User: A tryptophan on a helix stands out in this site on a DUF4180 domain-containing protein from Sphingopyxis. How does my antibody Fv meet it?

Target: MTPSHSYHLMDTDGPILAREGDTNDFLSAAWENSATWLAVPRERLAADFFHLPTGLLGAVAQKFQNYNVGLAILGDIEGEKAASKAFRDFVYETNQRRALWFVANETAFREKLDAQN

Starting design: VH: EVQLQESGPSLVKPSQTLSLTCSVTGDSVSSRLWSWIRKFPGNKLEYMGYINKNGNTGYHPSLKSRISITRDTSKNQYYLQLNSVTTEDTATYYCASKVGDVWGAGTTVTVSS VL: DIVLTQSPATLSVTPGDSVSLSCRASQSVSHNLHWYQQKSHESPRLLIKYVSYLESGIPSRFSGSGSGTDFTLSINSVETEDFGMYFCQQRVLPKVTFGGGTKLEIK

Modelled complex:
């Protein structure tokens, strides 16, 4: 029997992920909901997350991978993509993989998740 | 809306096995993580363990050799089994959704000879 | 294990007083600290998740603050229905622990 993926959508309101140590709050939420993917609205992420040189995104993504939990960031990131070619290229590349996705909304996320199965 | 109700004996003798049932309504027992939590005399709470929607369990280390949490999806129930009880296991036992979001009414279990 | 220490053990107050209850963690729990109320002969009731986010139906006189290791539950103008036990809880992987509780009682 092929295991099916399940996900948990984080509330838009709640603590902001601003530092690497805050990642544990998000992983705990996935654990509480028995989720293999966590969908996080961008409103839950500090601006530094979208600024690659801070290293915050990389540290967060690595921790999710260590716990085998997929991470989906929901929301409009066109401004960030326009401001940084590196970020735009990263988003394009990571969206081709199966671990970290940037998608517009929950509907887009569900469609992408279903297409991977 | 999720509701939980504990059932089982109110008196258990030392060295016996304590068995409790949690009946769940308003949701499927296989749709989320469910917990057992107990409150000792003197108001001390202890998280005992969980069963998640995949049927995997996790237990408090001090109980790991004696505790079992199982479920029956056809009855929409999940269960606590605690082996080799002593008087120190006297407590009010609660089932709860997730790790304490909604609690059952609680059932008081006395361990006494 | 993360130990949560609540103080004081007992608060005796008159309705209308404002109070603060302390919860201190032995190591950082970031924002993963939650508050419960338990009145006599009732089950625990989740009041606040993630330090400061009130659960649905909880009166606005309840508030929470803090981060890391030091946390506070505040009740502005205590009402008679507020007397009972208050517990903090942390949910940081891989374990869940509770504080020892603070009893709020009528003076």
């Amino acid at each position: 029997m092929t295991p099916s993926h399940s996900y948990h959508l984080m509330d838009t309101d709640g603590p902001i992920l601003a530092r690497e140590g805050d990642t544990n709050d998000f992983l705990s939420a996935a654990w509480e909901n028995s989720a293999t993917w966590l969908a996080v609205p961008r409103e839950r992420l500090a601006a530094d997350f979208f600024h690659l040189p801070t290293g915050l995104l990389g540290a967060v993504a690595q921790k999710f991978q260590n716990y085998n939990v997929g991470l989906a960031i929901l929301g409009d990131i066109e401004g960030e993509k326009a401001a940084s070619k590196a970020f735009r290229d990263f988003v394009y590349e990571t969206n081709q993989r199966r671990a970290l996705w940037f998608v517009a909304n929950e509907t887009a996320f569900r469609e992408k998740l279903d297409a991977q199965n | 809306e999720v509701q939980l109700q504990e059932s089982g004996p109110s008196l258990v003798k030392p060295s016996q096995t304590l068995s409790l049932t949690c009946s769940v309504t308003g949701d499927s027992v296989s749709s989320r993580l469910w917990s057992w939590i107990r409150k000792f005399p003197g108001n001390k709470l202890e998280y005992m363990g969980y069963i998640n929607k995949n049927g995997n369990t996790g237990y408090h280390p001090s109980l790991k050799s004696r505790i079992s949490i199982t479920r029956d999806t056809s009855k929409n129930q999940y269960y606590l089994q605690l082996n080799s009880v002593t008087t120190e296991d006297t407590a009010t036992y609660y089932c709860a959704s997730k790790v304490g979001d909604v609690w059952g009414a609680g059932t008081t279990v006395t361990v006494s000879s | 294990d993360i130990v949560l220490t609540q103080s004081p053990a007992t608060l005796s107050v008159t309705p209308g007083d404002s109070v603060s209850l302390s919860c201190r963690a032995s190591q950082s729990v970031s924002h993963n600290l939650h508050w419960y109320q338990q009145k006599s002969h009732e089950s625990p009731r989740l009041l606040i998740k993630y330090v400061s986010y009130l659960e649905s139906g909880i009166p606005s006189r309840f508030s929470g603050s803090g981060s890391g290791t030091d946390f506070t539950l505040s009740i502005n103008s205590v009402e008679t229905e507020d007397f009972g036990m208050y517990f903090c809880q942390q949910r940081v992987l891989p374990k869940v622990t509770f504080g020892g509780g603070t009893k709020l009682e009528i003076k």

Reply: All structures and binding outcomes here come from computation, not measurement. HC and LC mark the antibody's heavy and light chains, each numbered sequentially; residues without either label are the target's.

The tryptophan, W31, lies against HC L33, HC Y50, HC V99, LC L93 and LC V96. Next to it, E32 forms a salt bridge with LC R91. Other LC residues reach D22, D25 and the loop carrying G14 and P15.

User: What about HC N to D at position 52, in CDR-H2, where the asparagine only grazes S34?

Reply: Predicted affinity is essentially unchanged, so the starting design remains the current lead. Aspartate also just grazes S34, and a similarly sized group making so little contact probably matters little.

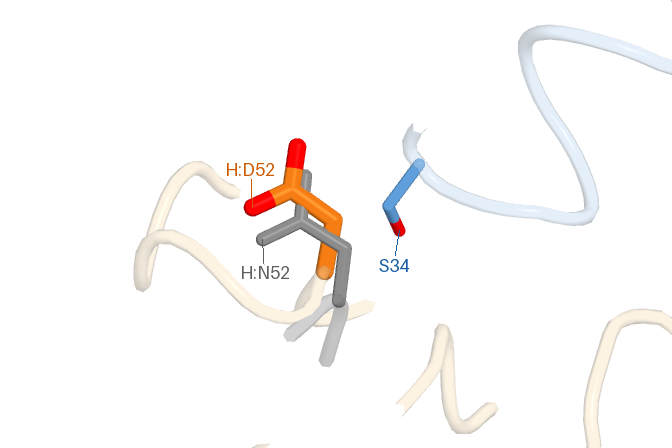
HC N to D at position 52, with the old side chain gray, the new one orange and target S34 blue. These views use one predicted model apiece and draw its polar contacts as dashes; the description keeps to bonds found in a majority of the models.

User: LC Y53 in CDR-H2's light-chain counterpart, CDR-L2, rests on G14 and P15 and hydrogen-bonds to the G14 backbone. What does Y to Q at position 53 do?

Reply: This candidate is predicted to bind far worse. No reliable pose emerges, but glutamine plausibly cannot replace a flat ring lying against the loop.

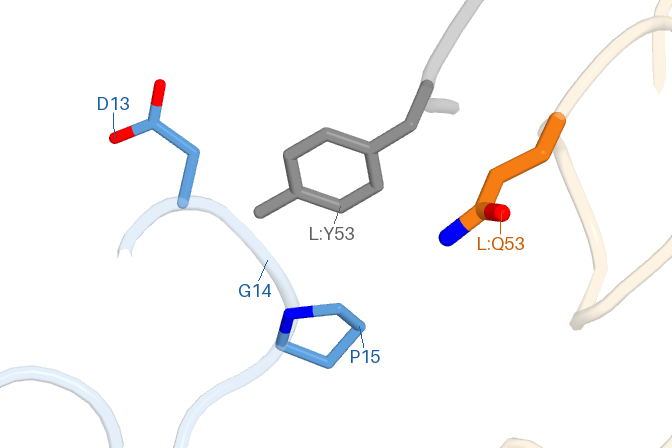
LC Y to Q at position 53, with target D13, G14 and P15.

User: And HC N to K at position 52, replacing that faint touch on S34?

Reply: The calculation strongly disfavors it and leaves the binding geometry uncertain. Losing so slight a contact hardly explains this; a long, positive side chain may fit poorly here.

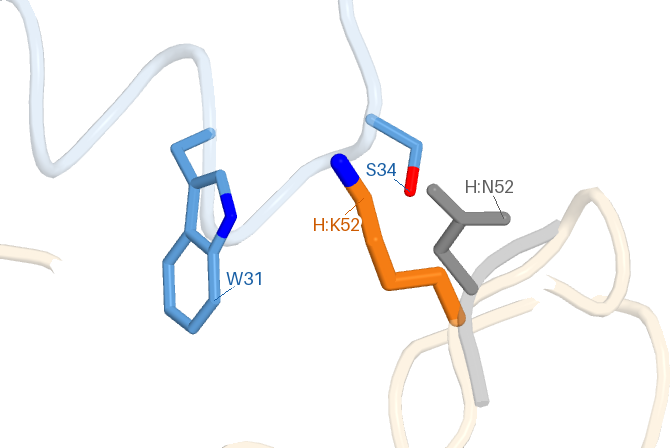
HC N to K at position 52, with target W31 and S34.

User: LC N32 in CDR-L1 brushes D25 and S28. How does N to S at position 32 fare?

Reply: Predicted affinity decreases sharply, with no dependable pose. The asparagine's marginal contacts don't account for that.

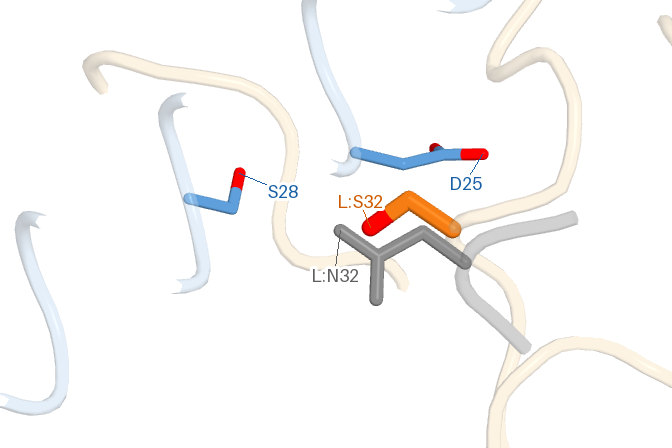
LC N to S at position 32, with target D25 and S28.

User: HC K98 in CDR-H3 hydrogen-bonds to N33. What about K to R at position 98?

Reply: It is predicted to bind much worse, and its contacts cannot be assigned reliably. The charge is retained, so arginine's bulkier tip or different hydrogen-bond geometry may be responsible.

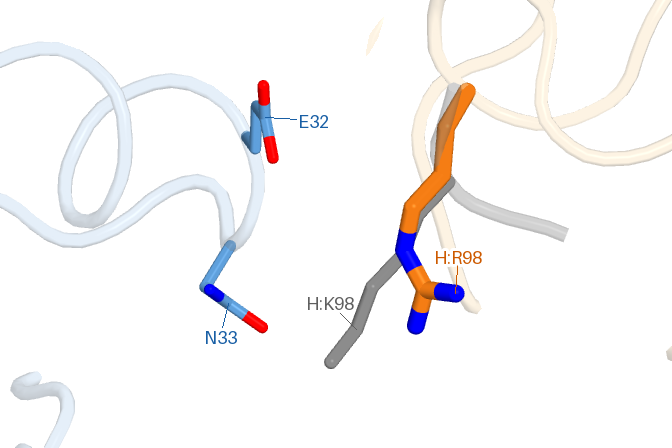
HC K to R at position 98, with target E32 and N33.

User: Suppose LC S to G at position 30 comes with LC K to Q at position 49. The CDR-L1 serine hydrogen-bonds to D22 and D25, and the framework lysine just reaches E32.

Reply: The pair is heavily disfavored by the calculation and yields no trustworthy pose. Removing a hydroxyl and a positive charge could both hurt against this acidic surface, but their effects cannot be separated.

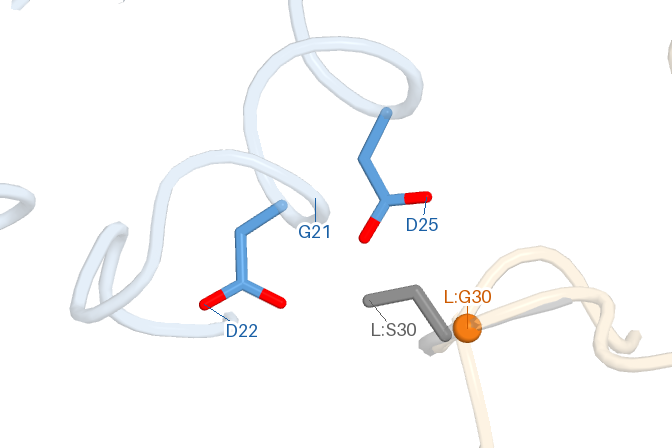
LC S to G at position 30, laid onto the earlier design's pose, with target G21, D22 and D25.

User: HC Y50 in CDR-H2 lies against W31 and hydrogen-bonds to it. What happens with Y to F at position 50?

Reply: There is a large decrease in predicted affinity. Phenylalanine still contacts W31 but loses the hydrogen bond, suggesting that a large ring here needs that bond to be worthwhile.

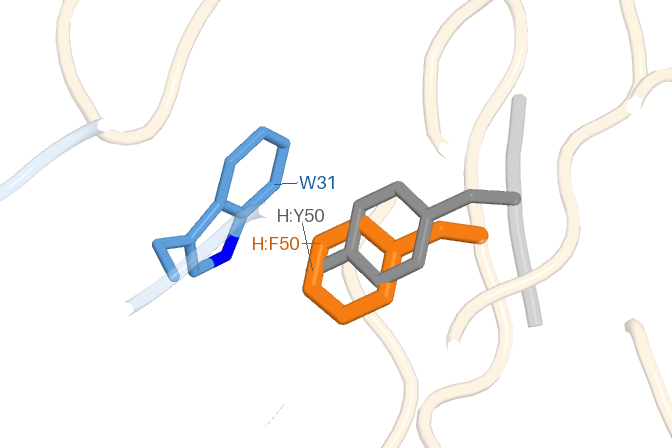
HC Y to F at position 50, with target W31.

User: What about LC Y to R at position 53, replacing the tyrosine on G14 and P15?

Reply: This candidate is predicted to bind far worse than the starting design, still the current lead. It has no settled pose. Like glutamine, arginine is flexible and polar, and probably a poor substitute for the ring.

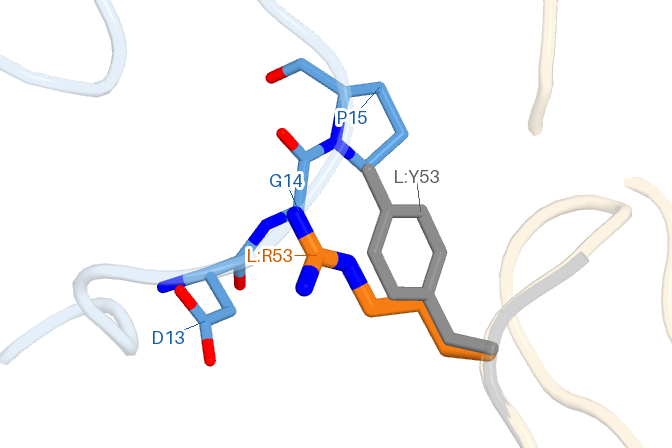
LC Y to R at position 53, laid onto the earlier design's pose, with target D13, G14 and P15.

User: Take HC N to H at position 52 with LC P to G at position 94. The asparagine skims S34, and the CDR-L3 proline has no consistent target contact.

Reply: The calculation favors this candidate, and both edits enter the current lead. HC H52 sits against S34 and hydrogen-bonds to it and to the W31 backbone, while LC G94 grazes W31. HC K98 gains contact with E32, although LC R91 loses its backbone hydrogen bond with S28 and LC L93 loses packing against S28 and W31.

Histidine may span a gap that asparagine and aspartate cannot, without lysine's length, and glycine may relax its loop. Neither edit can be credited alone.

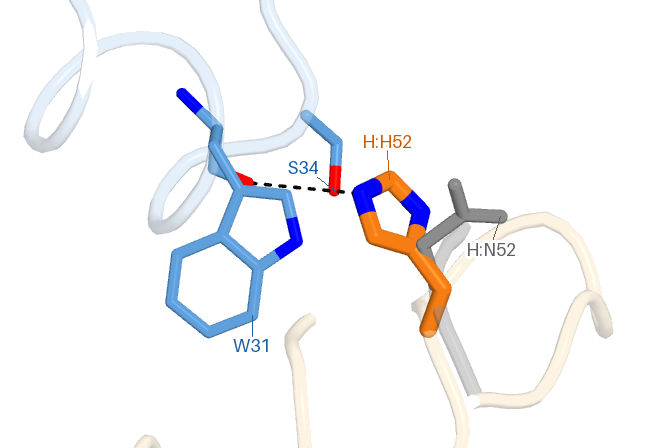
HC N to H at position 52, with target W31 and S34.

User: LC R91 in CDR-L3 forms a salt bridge with E32. What does R to K at position 91 do?

Reply: Predicted affinity increases, making this the current lead. Lysine keeps the bridge and also packs against E32, while a bridge from LC K49 to E32 disappears. The slimmer side chain may fit the glutamate more closely.

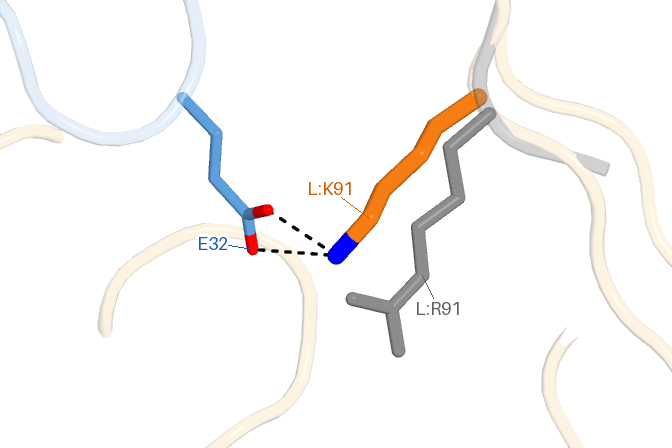
LC R to K at position 91, with target E32.

User: HC K98 now contacts E32 and hydrogen-bonds to N33. How about K to L at position 98?

Reply: It is predicted to bind worse and is set aside. Leucine touches W31 and E32 but loses the N33 bond, and HC V99 loses its packing with W31. HC D101 no longer sits near the like-charged E32, which apparently doesn't compensate. Together with the arginine result, this suggests that lysine's slender shape and amine both matter.

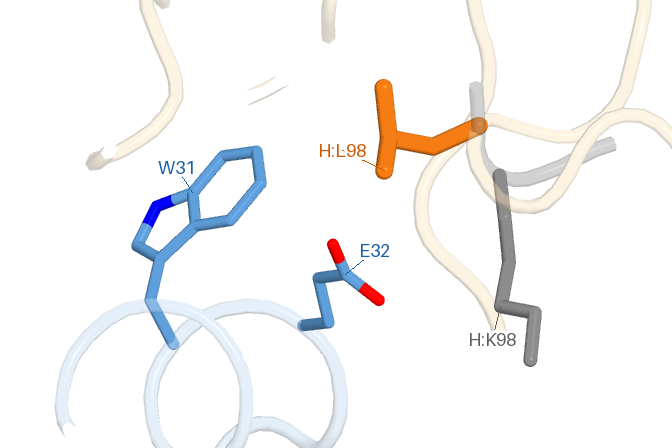
HC K to L at position 98, with the old binder laid onto the new pose, and target W31 and E32.

User: And LC G to L at position 94, where glycine only just meets W31?

Reply: The calculation disfavors it. Leucine reaches W31 and E32, but HC L33, HC Y50 and HC V99 all lose their packing against W31. The added bulk seems to disrupt the tryptophan's existing pocket.

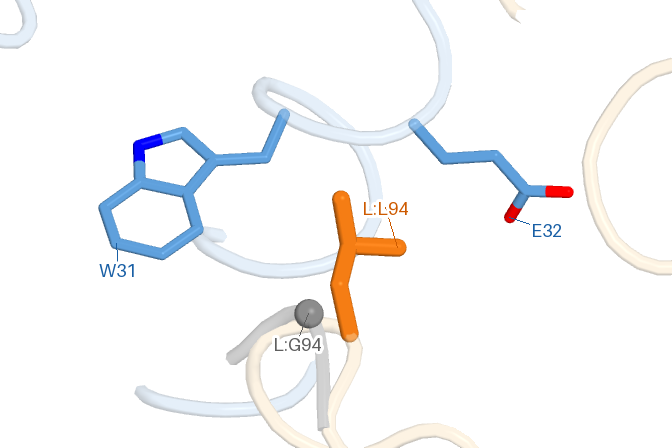
LC G to L at position 94, with target W31 and E32.

User: LC L93 in CDR-L3 now touches N24, L27 and Y67, with a backbone hydrogen bond to S28. What about L to W at position 93?

Reply: Predicted affinity decreases. Tryptophan keeps L27, Y67 and the S28 bond, and exchanges N24 for W31. LC V92 also loses N24, while HC L33 gains a backbone hydrogen bond with S34. The larger ring may shift CDR-L3 away from N24.

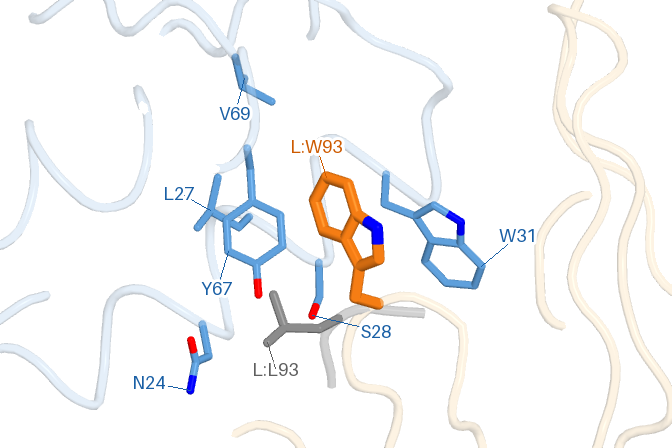
LC L to W at position 93, with target N24, L27, S28, W31 and Y67.

User: What if LC L to H at position 93 replaces that same leucine, alongside LC V to K at position 29, a CDR-L1 residue that brushes D25?

Reply: The pair is predicted to bind far worse, so the current lead stands. Histidine keeps N24 contact and the S28 bond and adds hydrogen bonds to N24 and Y67, but loses L27. The lysine finds no steady partner, LC S30 loses its bond to D22, and LC V92 leaves N24. Lost hydrophobic packing or a disturbed CDR-L1 could each contribute.

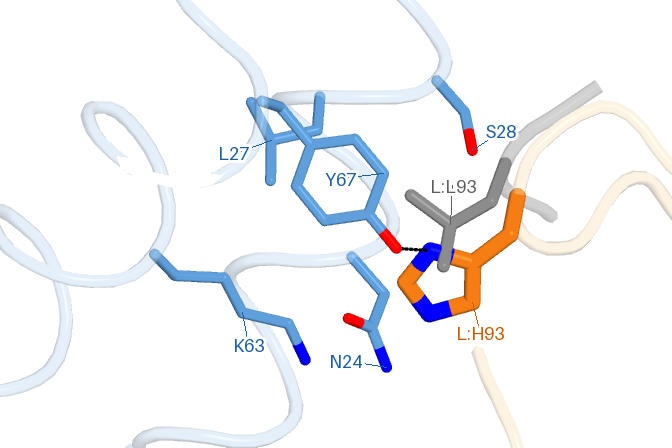
LC L to H at position 93, with target N24, L27, S28, K63 and Y67.

User: HC Y50 still lies against W31 and hydrogen-bonds to it. What does Y to V at position 50 do?

Reply: This candidate is predicted to bind better and becomes the current lead. Valine contacts W31 without the hydrogen bond. HC L33 gains contact with E32 and HC K53 a backbone hydrogen bond with S34, while HC H52 loses its packing against S34.

A small side chain may let the neighbors settle in a way phenylalanine cannot. The phenylalanine candidate lacks the other retained edits, however, so the comparison is indirect.

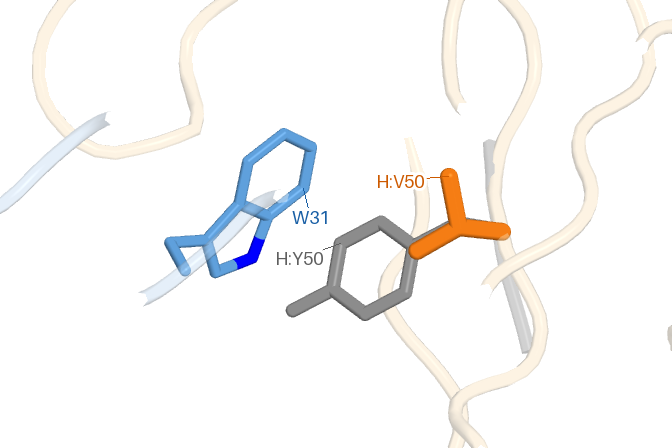
HC Y to V at position 50, with target W31.

User: Which design is best overall?

Reply: The current lead, which is predicted to bind far better than the start and has a confidently modelled interface. It carries HC Y to V at position 50, HC N to H at position 52, LC R to K at position 91 and LC P to G at position 94.

Final design: VH: EVQLQESGPSLVKPSQTLSLTCSVTGDSVSSRLWSWIRKFPGNKLEYMGVIHKNGNTGYHPSLKSRISITRDTSKNQYYLQLNSVTTEDTATYYCASKVGDVWGAGTTVTVSS VL: DIVLTQSPATLSVTPGDSVSLSCRASQSVSHNLHWYQQKSHESPRLLIKYVSYLESGIPSRFSGSGSGTDFTLSINSVETEDFGMYFCQQKVLGKVTFGGGTKLEIK

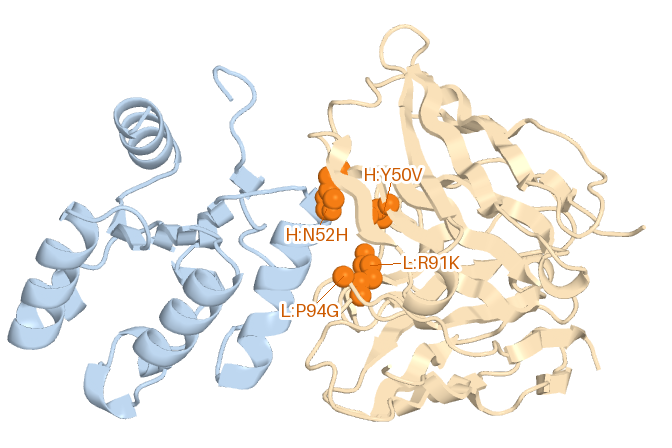
The final complex, with the target pale blue, the binder pale orange and side chains that differ from the start as orange spheres.

User: What does this target want from a binder?

Reply: The predictions favor compact hydrophobic side chains around W31: HC L33, HC V50, HC V99 and LC V96. They favor lysines at LC 91 for E32 and HC 98 for N33, and HC H52 against W31 and S34, paired with LC G94. Elsewhere, the favored design keeps aromatic LC Y53 on the P15 loop, LC L93 against L27 and Y67, and small, polar LC S30 and LC N32 by D25.

They argue against extra bulk at LC 93 or 94, flexible polar replacements at LC 53, lysine at HC 52 and, in the starting design, phenylalanine at HC 50. Matching charge is not enough: lysine is favored over arginine at both LC 91 and HC 98.